# Fitting a helical minibinder to a MazF-like toxin

A binder at this site faced a mixed chemical problem: nonpolar side chains lay beside acidic ones, and covering the former risked stripping water from the latter. The target was a PemK-like, MazF-like toxin of a type II toxin-antitoxin system. All structures and binding outcomes described here came from computation, not measurement.

Target sequence: MKKGDIVLVAFPFSDGPVKKLRPAVVLVSEDGYGDVCLSFVTSRLQRRSEFCIVLQTTAKSGLKAPSMVQLNKIVTLHRDHIQGQIGTVGMAEIQSIDAMLLEMFQL

Starting binder sequence: SELRHALNAHQLLLEVAADVAFPGVKSKKLRREIERALRKHMRIAQKVYEAVIAAGLSTREGKRILRKANRKNFRDLLRDLRDVRRRAQ

The two are predicted to dock like this:
Amino acid sequence: MKKGDIVLVAFPFSDGPVKKLRPAVVLVSEDGYGDVCLSFVTSRLQRRSEFCIVLQTTAKSGLKAPSMVQLNKIVTLHRDHIQGQIGTVGMAEIQSIDAMLLEMFQL
Amino acid sequence: SELRHALNAHQLLLEVAADVAFPGVKSKKLRREIERALRKHMRIAQKVYEAVIAAGLSTREGKRILRKANRKNFRDLLRDLRDVRRRAQ
């Protein structure tokens, strides 16, 4: 699991019998405790904010609809919540993610 | 525990910041300075966590103290990274 991977994350927030899977882009993964730092992906483009990057629907990404990653929402969770990988972002999208994070951090 | 999770999440966020700082820095010396800055602030985070545990604070109060200290620690890392990147230009 590496930066730019697009993974499906199961949320244990619901008490219901049906788990919902949400796509997310991996930002950093850790070998020691198994924690992963990621940002969630959404196809709800009407919710675009200043720190969102549009992701393309390609065979490499595994995304089926135009989507965006919300870099202002960084979440850390244990890798046990990850149900699988559906793809990876492209090089141009990595560069856009990095540029946005640099701007967000004022680096 | 919730306090350990707060430490882990903070340290991974420090790693995100350091990771995006590398691409514009070609000098091995300056890249080592980025790594050193990351380790410094990882250690600060660990020390604050250990102090909170040693103080025996409630989880609610410990989280409040960690949140405040971690916010300052992140700003300080960003300042250190900014200084390195300016010298790389």

The 89-residue binder laid helix 1 across the target's strands and onto a target helix, while helix 3 met the end of the target chain. Each trial altered the best design so far, and every substitution was in the binder.

## Helix 1 and the supporting helices

In models of the complex, trial 1's L12W/A17I/R82S variant bound far less favorably than the starting design. In helix 1, L12 had rested against target E30, D35, V36 and C37, and A17 against F105. In helix 3, R82 had hydrogen-bonded to the target backbone at F105 and Q106. The variant could not be placed reliably, so crowding and lost hydrogen bonds both remained possible causes.

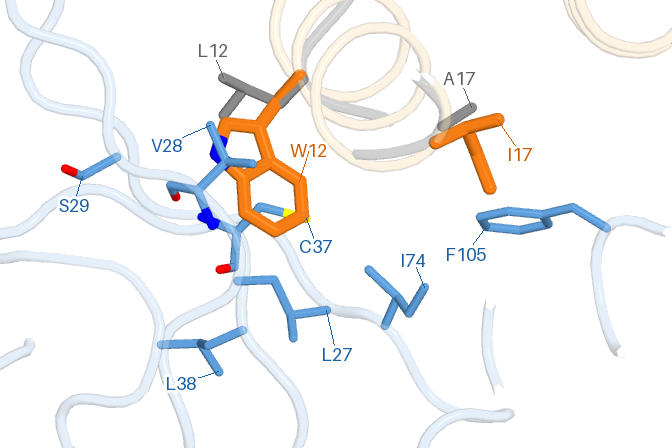
L12W and A17I, laid onto the earlier pose near target V28, C37, I74 and F105, with old side chains gray, new ones orange and target residues blue. The close-ups each come from a single predicted structure, whose polar contacts are dashed; the text goes by what most predictions agree on, which may be fewer bonds.

Trial 2 compared M42K with the starting design, and its predicted binding was judged better. Neither methionine nor lysine at this helix 2 position touched the target consistently, so contacts did not explain the gain. K42 was carried forward.

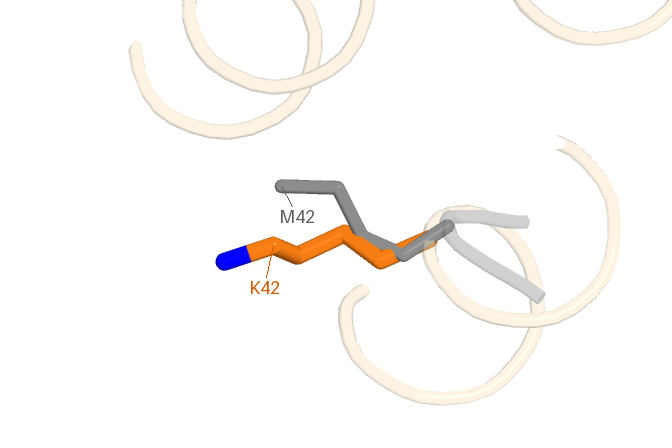
M42K, with no target residue close enough to draw.

For predicted binding, L12I in trial 3 was highly detrimental. Leucine had packed against the target from E30 to C37, but isoleucine gave no dependable pose. The two are isomers, and isoleucine branches nearer the backbone, which suggested that shape mattered here beyond hydrophobicity.

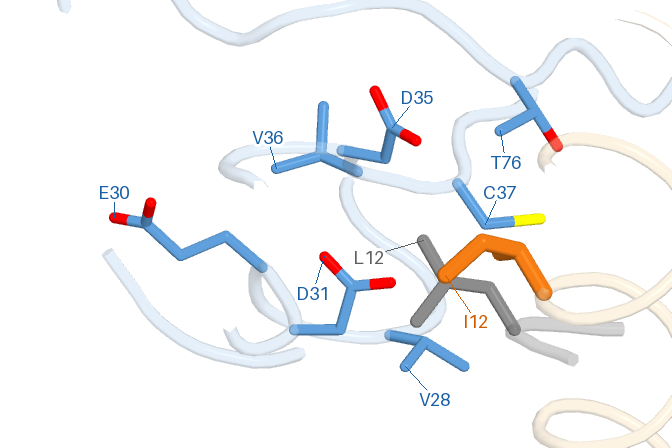
L12I beside target V28, E30, D35, V36 and C37.

## The two ends of helix 1

Our calculations for trial 4 indicated that H5F/F22L/P23R favored complex formation. H5 had touched only target T76, whereas F5 also reached D35 and L77. In the loop after helix 1, P23 had made no lasting contact, but R23 formed a salt bridge with target D98. Position 22 stayed off the interface, and binder N8 gained packing against Y33. Broader packing and charge pairing plausibly both helped, and all three substitutions were kept.

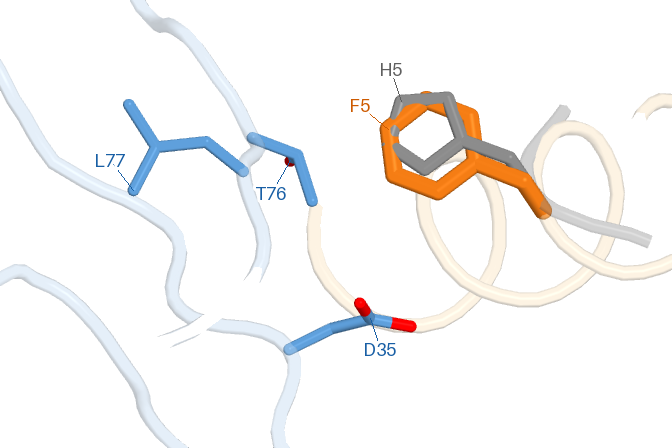
H5F beside target D35, T76 and L77.

Trial 5's A21D was predicted to compromise affinity severely. A21 had only grazed target L102 and L107, and the aspartate variant had no reliable pose. A carboxylate beside these leucines probably lost hydration without finding a partner.

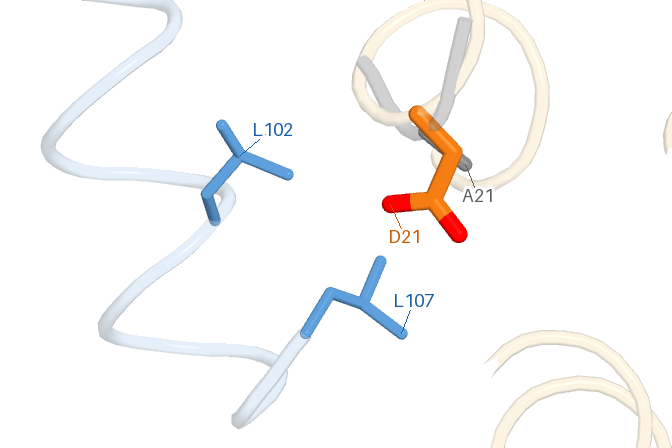
A21D, laid onto the earlier pose near target L102 and L107.

## Helix 3 and the polar contacts

R85V, in trial 6, was expected to leave the binder holding the target much less tightly. R85 had packed against target L107 and hydrogen-bonded to its backbone, while valine scarcely reached it. Binder L13 and V20 also lost contacts. Arginine's length and hydrogen-bond donors apparently suited this end of the target chain.

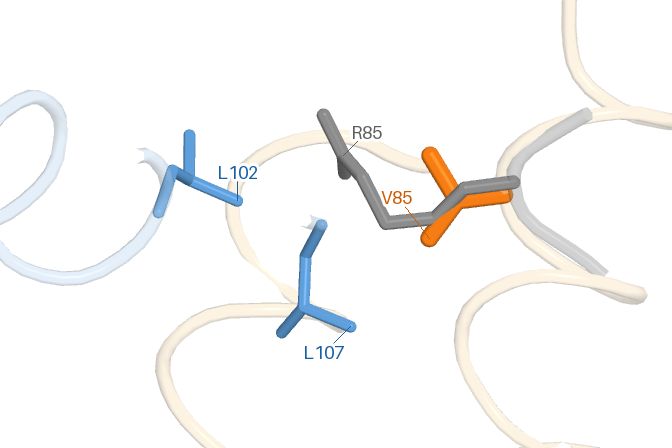
R85V near target L102 and L107.

Modelled with the target, the L78N variant of trial 7 bound far less favorably than the best design so far. L78 had covered target F105 and L107, and with asparagine no trustworthy pose emerged. This nonpolar patch seemed to need the fit that leucine supplied.

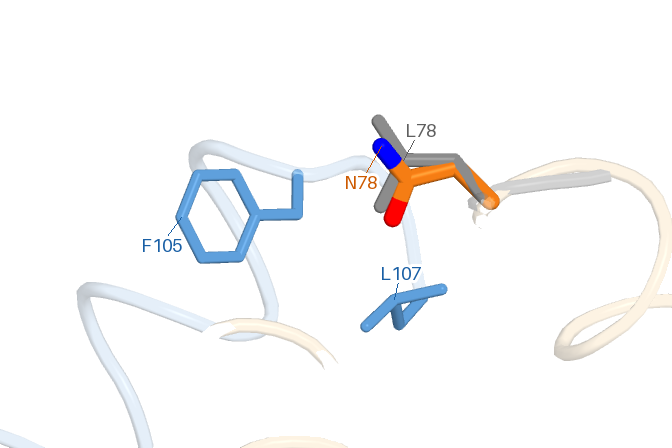
L78N, laid onto the earlier pose near target F105 and L107.

When N8D/A9E/R23Q was assessed in trial 8, its predicted binding was judged worse. N8 had hydrogen-bonded to target D35, whereas D8 set a like charge beside it. Q23 still touched target D98 but lost the salt bridge, and E9 packed on T76 as alanine had. Added negative charge likely suited this acidic surface poorly, although no substitution was isolated.

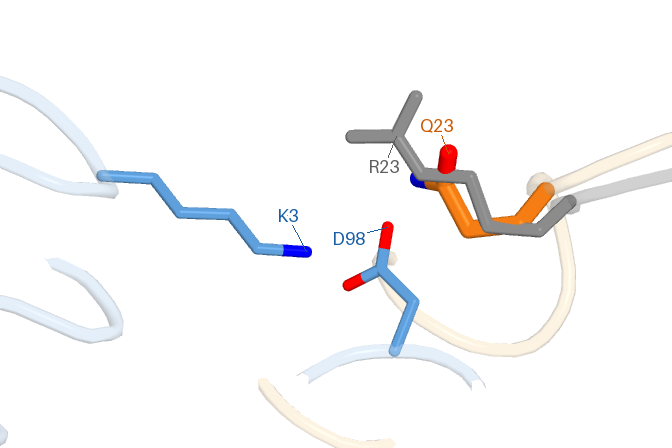
R23Q near target K3 and D98.

As far as modelled binding went, trial 9's L13Q/R85T was strongly detrimental. L13 had leaned on target I74, and R85 had bonded to the L107 backbone. The variant's placement was uncertain, but glutamine made a nonpolar contact polar, and threonine, like valine, lacked arginine's reach.

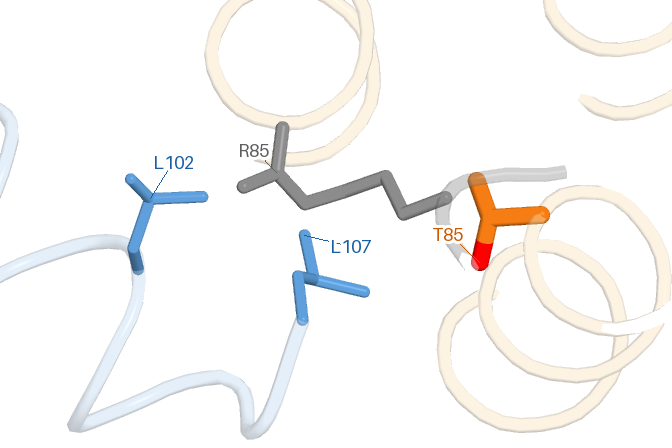
R85T near target L102 and L107.

## The nonpolar faces and their borders

In trial 10, calculations indicated that E15F/D19I strongly disfavored complex formation. E15 had lain against target V28, and D19 had formed a salt bridge with target K3, despite sitting near D98. No reliable pose remained. Isoleucine could not pair with lysine, and the ring may have fitted poorly, but these effects were not separable.

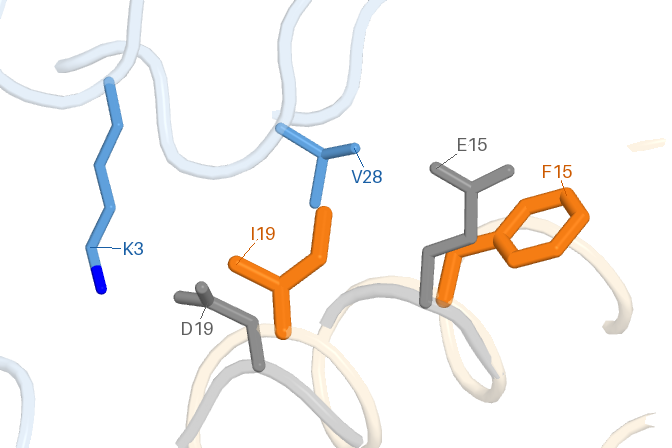
E15F and D19I near target V28 and K3.

The F5L substitution of trial 11 was predicted to cut affinity sharply. F5 had spread over target D35, T76 and L77, while leucine made no persistent contact. Since histidine had also touched less of this patch, a large nonpolar ring appeared to suit it best.

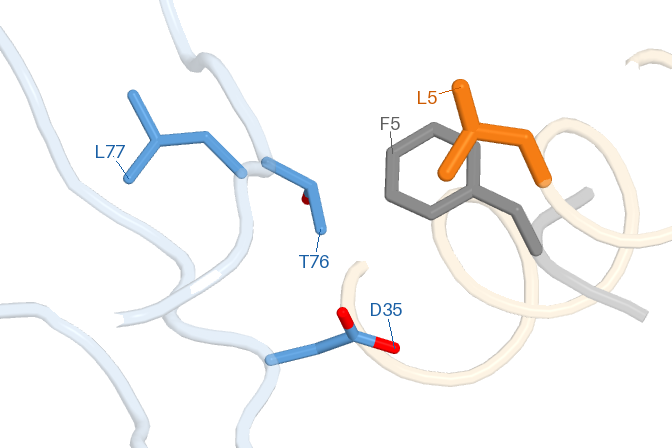
F5L beside target D35, T76 and L77.

By prediction, L78M in trial 12 left the binder attached much less tightly. Leucine's packing on target F105 and L107 gave way to an unresolved pose. Methionine is nonpolar but unbranched and flexible, so this result and L78N together pointed to a need for leucine's shape.

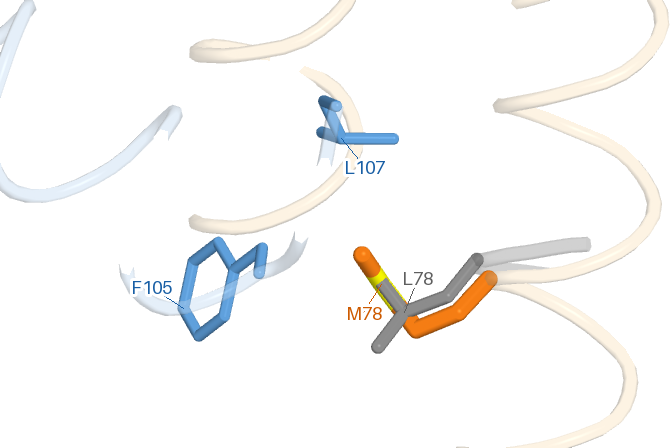
L78M beside target F105 and L107.

In the computed complex, trial 13's L12S/A17V variant bound far less favorably than the best design so far. Serine only brushed target V28, C37 and T76, giving up leucine's broad packing. V17 still met target F105, as alanine had. The shrunken side chain at position 12 was the likelier cause, though it was not tested alone.

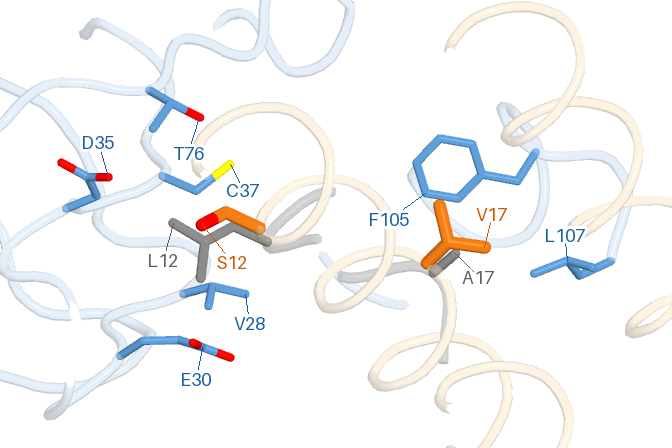
L12S and A17V near target V28, C37, T76 and F105.

Trial 14 weighed N8H/A9N against the best design so far, and predicted binding was judged far worse. H8 kept the packing on target Y33 but lost the hydrogen bond to D35. N9 still touched target T76, while binder F5 no longer did. The larger side chains may have displaced this end of the helix.

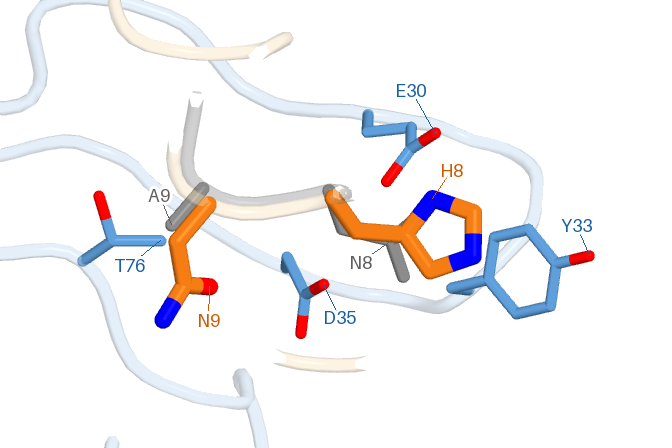
N8H and A9N near target Y33, D35 and T76.

## Across helices 1 and 3

For predicted binding, L12I/D19Q/R85Q in trial 15 was very detrimental. The original residues had supplied packing around target V36, the salt bridge to K3 and the hydrogen bond to L107. The variant could not be positioned with confidence. L12I alone had caused a large loss, so little could be learned about either glutamine.

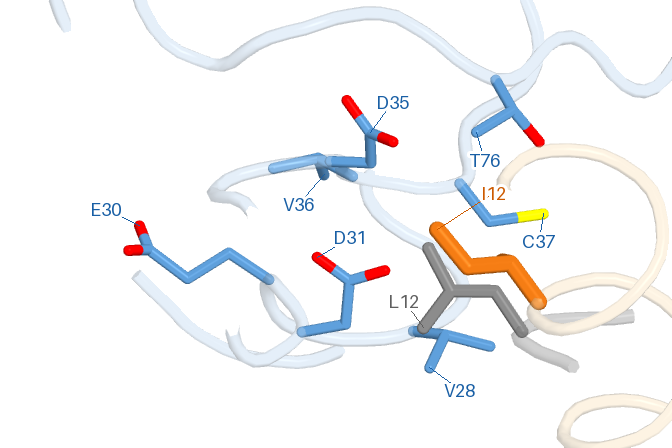
L12I among target V28, E30, D35, V36 and C37.

Our calculations indicated that trial 16's L13V/R82N strongly disfavored the complex. V13 hardly reached target I74, against which leucine had packed. N82 lost arginine's hydrogen bonds to the target backbone at F105 and Q106, and binder R85 lost its own to L107. Both replacements seemed too short.

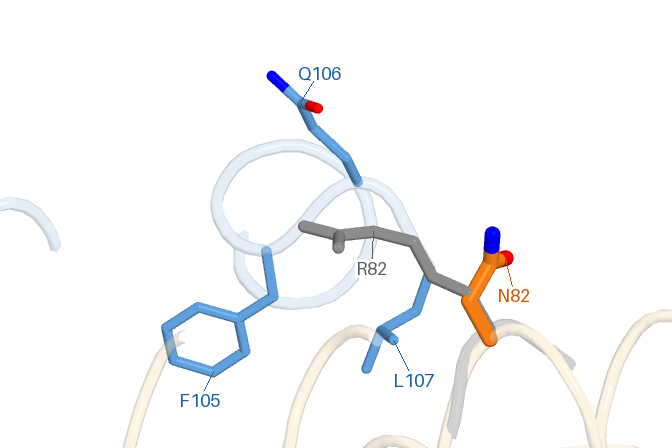
R82N near target F105, Q106 and L107.

H10D/E15M, in trial 17, was predicted to boost affinity. Neither residue at position 10 made steady target contact. M15 packed on target V28 as glutamate had, and binder V16 regained contact with C37. Methionine plausibly offered the valine a nonpolar neighbor while removing a charge near target E30, though D10 may also have contributed. Both were carried forward.

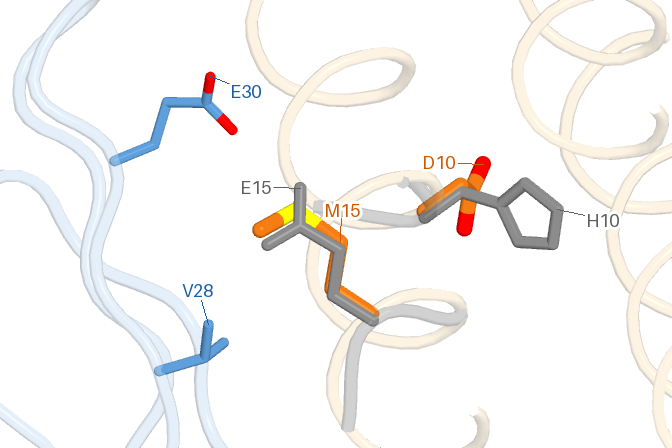
E15M and H10D near target V28 and E30.

N8L/A17G/R82K, in trial 18, was expected to leave binding much weaker, and it gave no dependable pose. Leucine could not reproduce N8's hydrogen bond to target D35, and glycine removed the methyl group that had touched F105. Lysine kept R82's charge but lacked the guanidinium group that can bridge backbone oxygens. Any of these could have mattered.

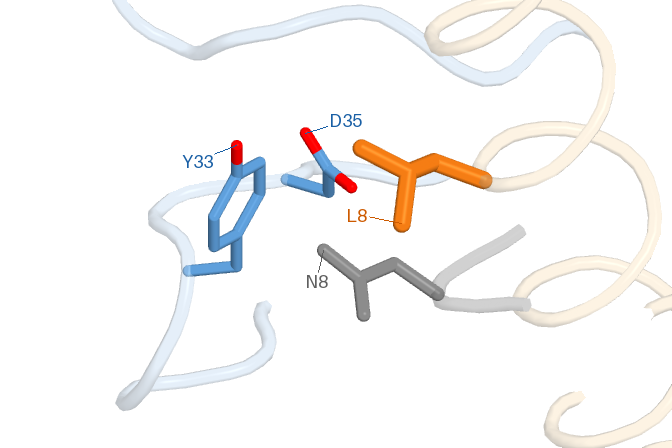
N8L near target Y33 and D35.

## What the site asks of a binder

The best design overall carried H5F/H10D/E15M/F22L/P23R/M42K. It had a confidently modelled interface and was predicted to bind far better than the starting design.

Final binder sequence: SELRFALNADQLLLMVAADVALRGVKSKKLRREIERALRKHKRIAQKVYEAVIAAGLSTREGKRILRKANRKNFRDLLRDLRDVRRRAQ

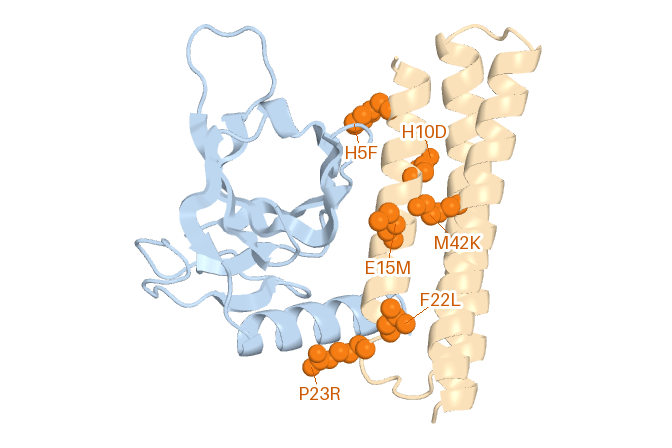
The whole final complex, with the target pale blue, the binder pale orange and side chains that differ from the start as orange spheres.

The clearest predictions came from single substitutions. They favored phenylalanine at binder position 5 over target T76 and L77, leucine at 12 beside V36, leucine at 78 on F105 and L107, and arginine at 85 reaching the L107 backbone.

Combined substitutions gave less certain support to binder N8 for target D35, L13 for I74, M15 for V28, D19 for K3, R23 for D98 and R82 for the F105 and Q106 backbone. Binder V16, V20, F74 and L81 added nonpolar packing but were never varied.

The predictions argued against aspartate at binder position 21, negative charge facing target D35, and shortening the helix 3 arginines. They also discouraged treating nonpolar side chains as interchangeable at positions 5, 12 and 78, where shape appeared to matter along with hydrophobicity.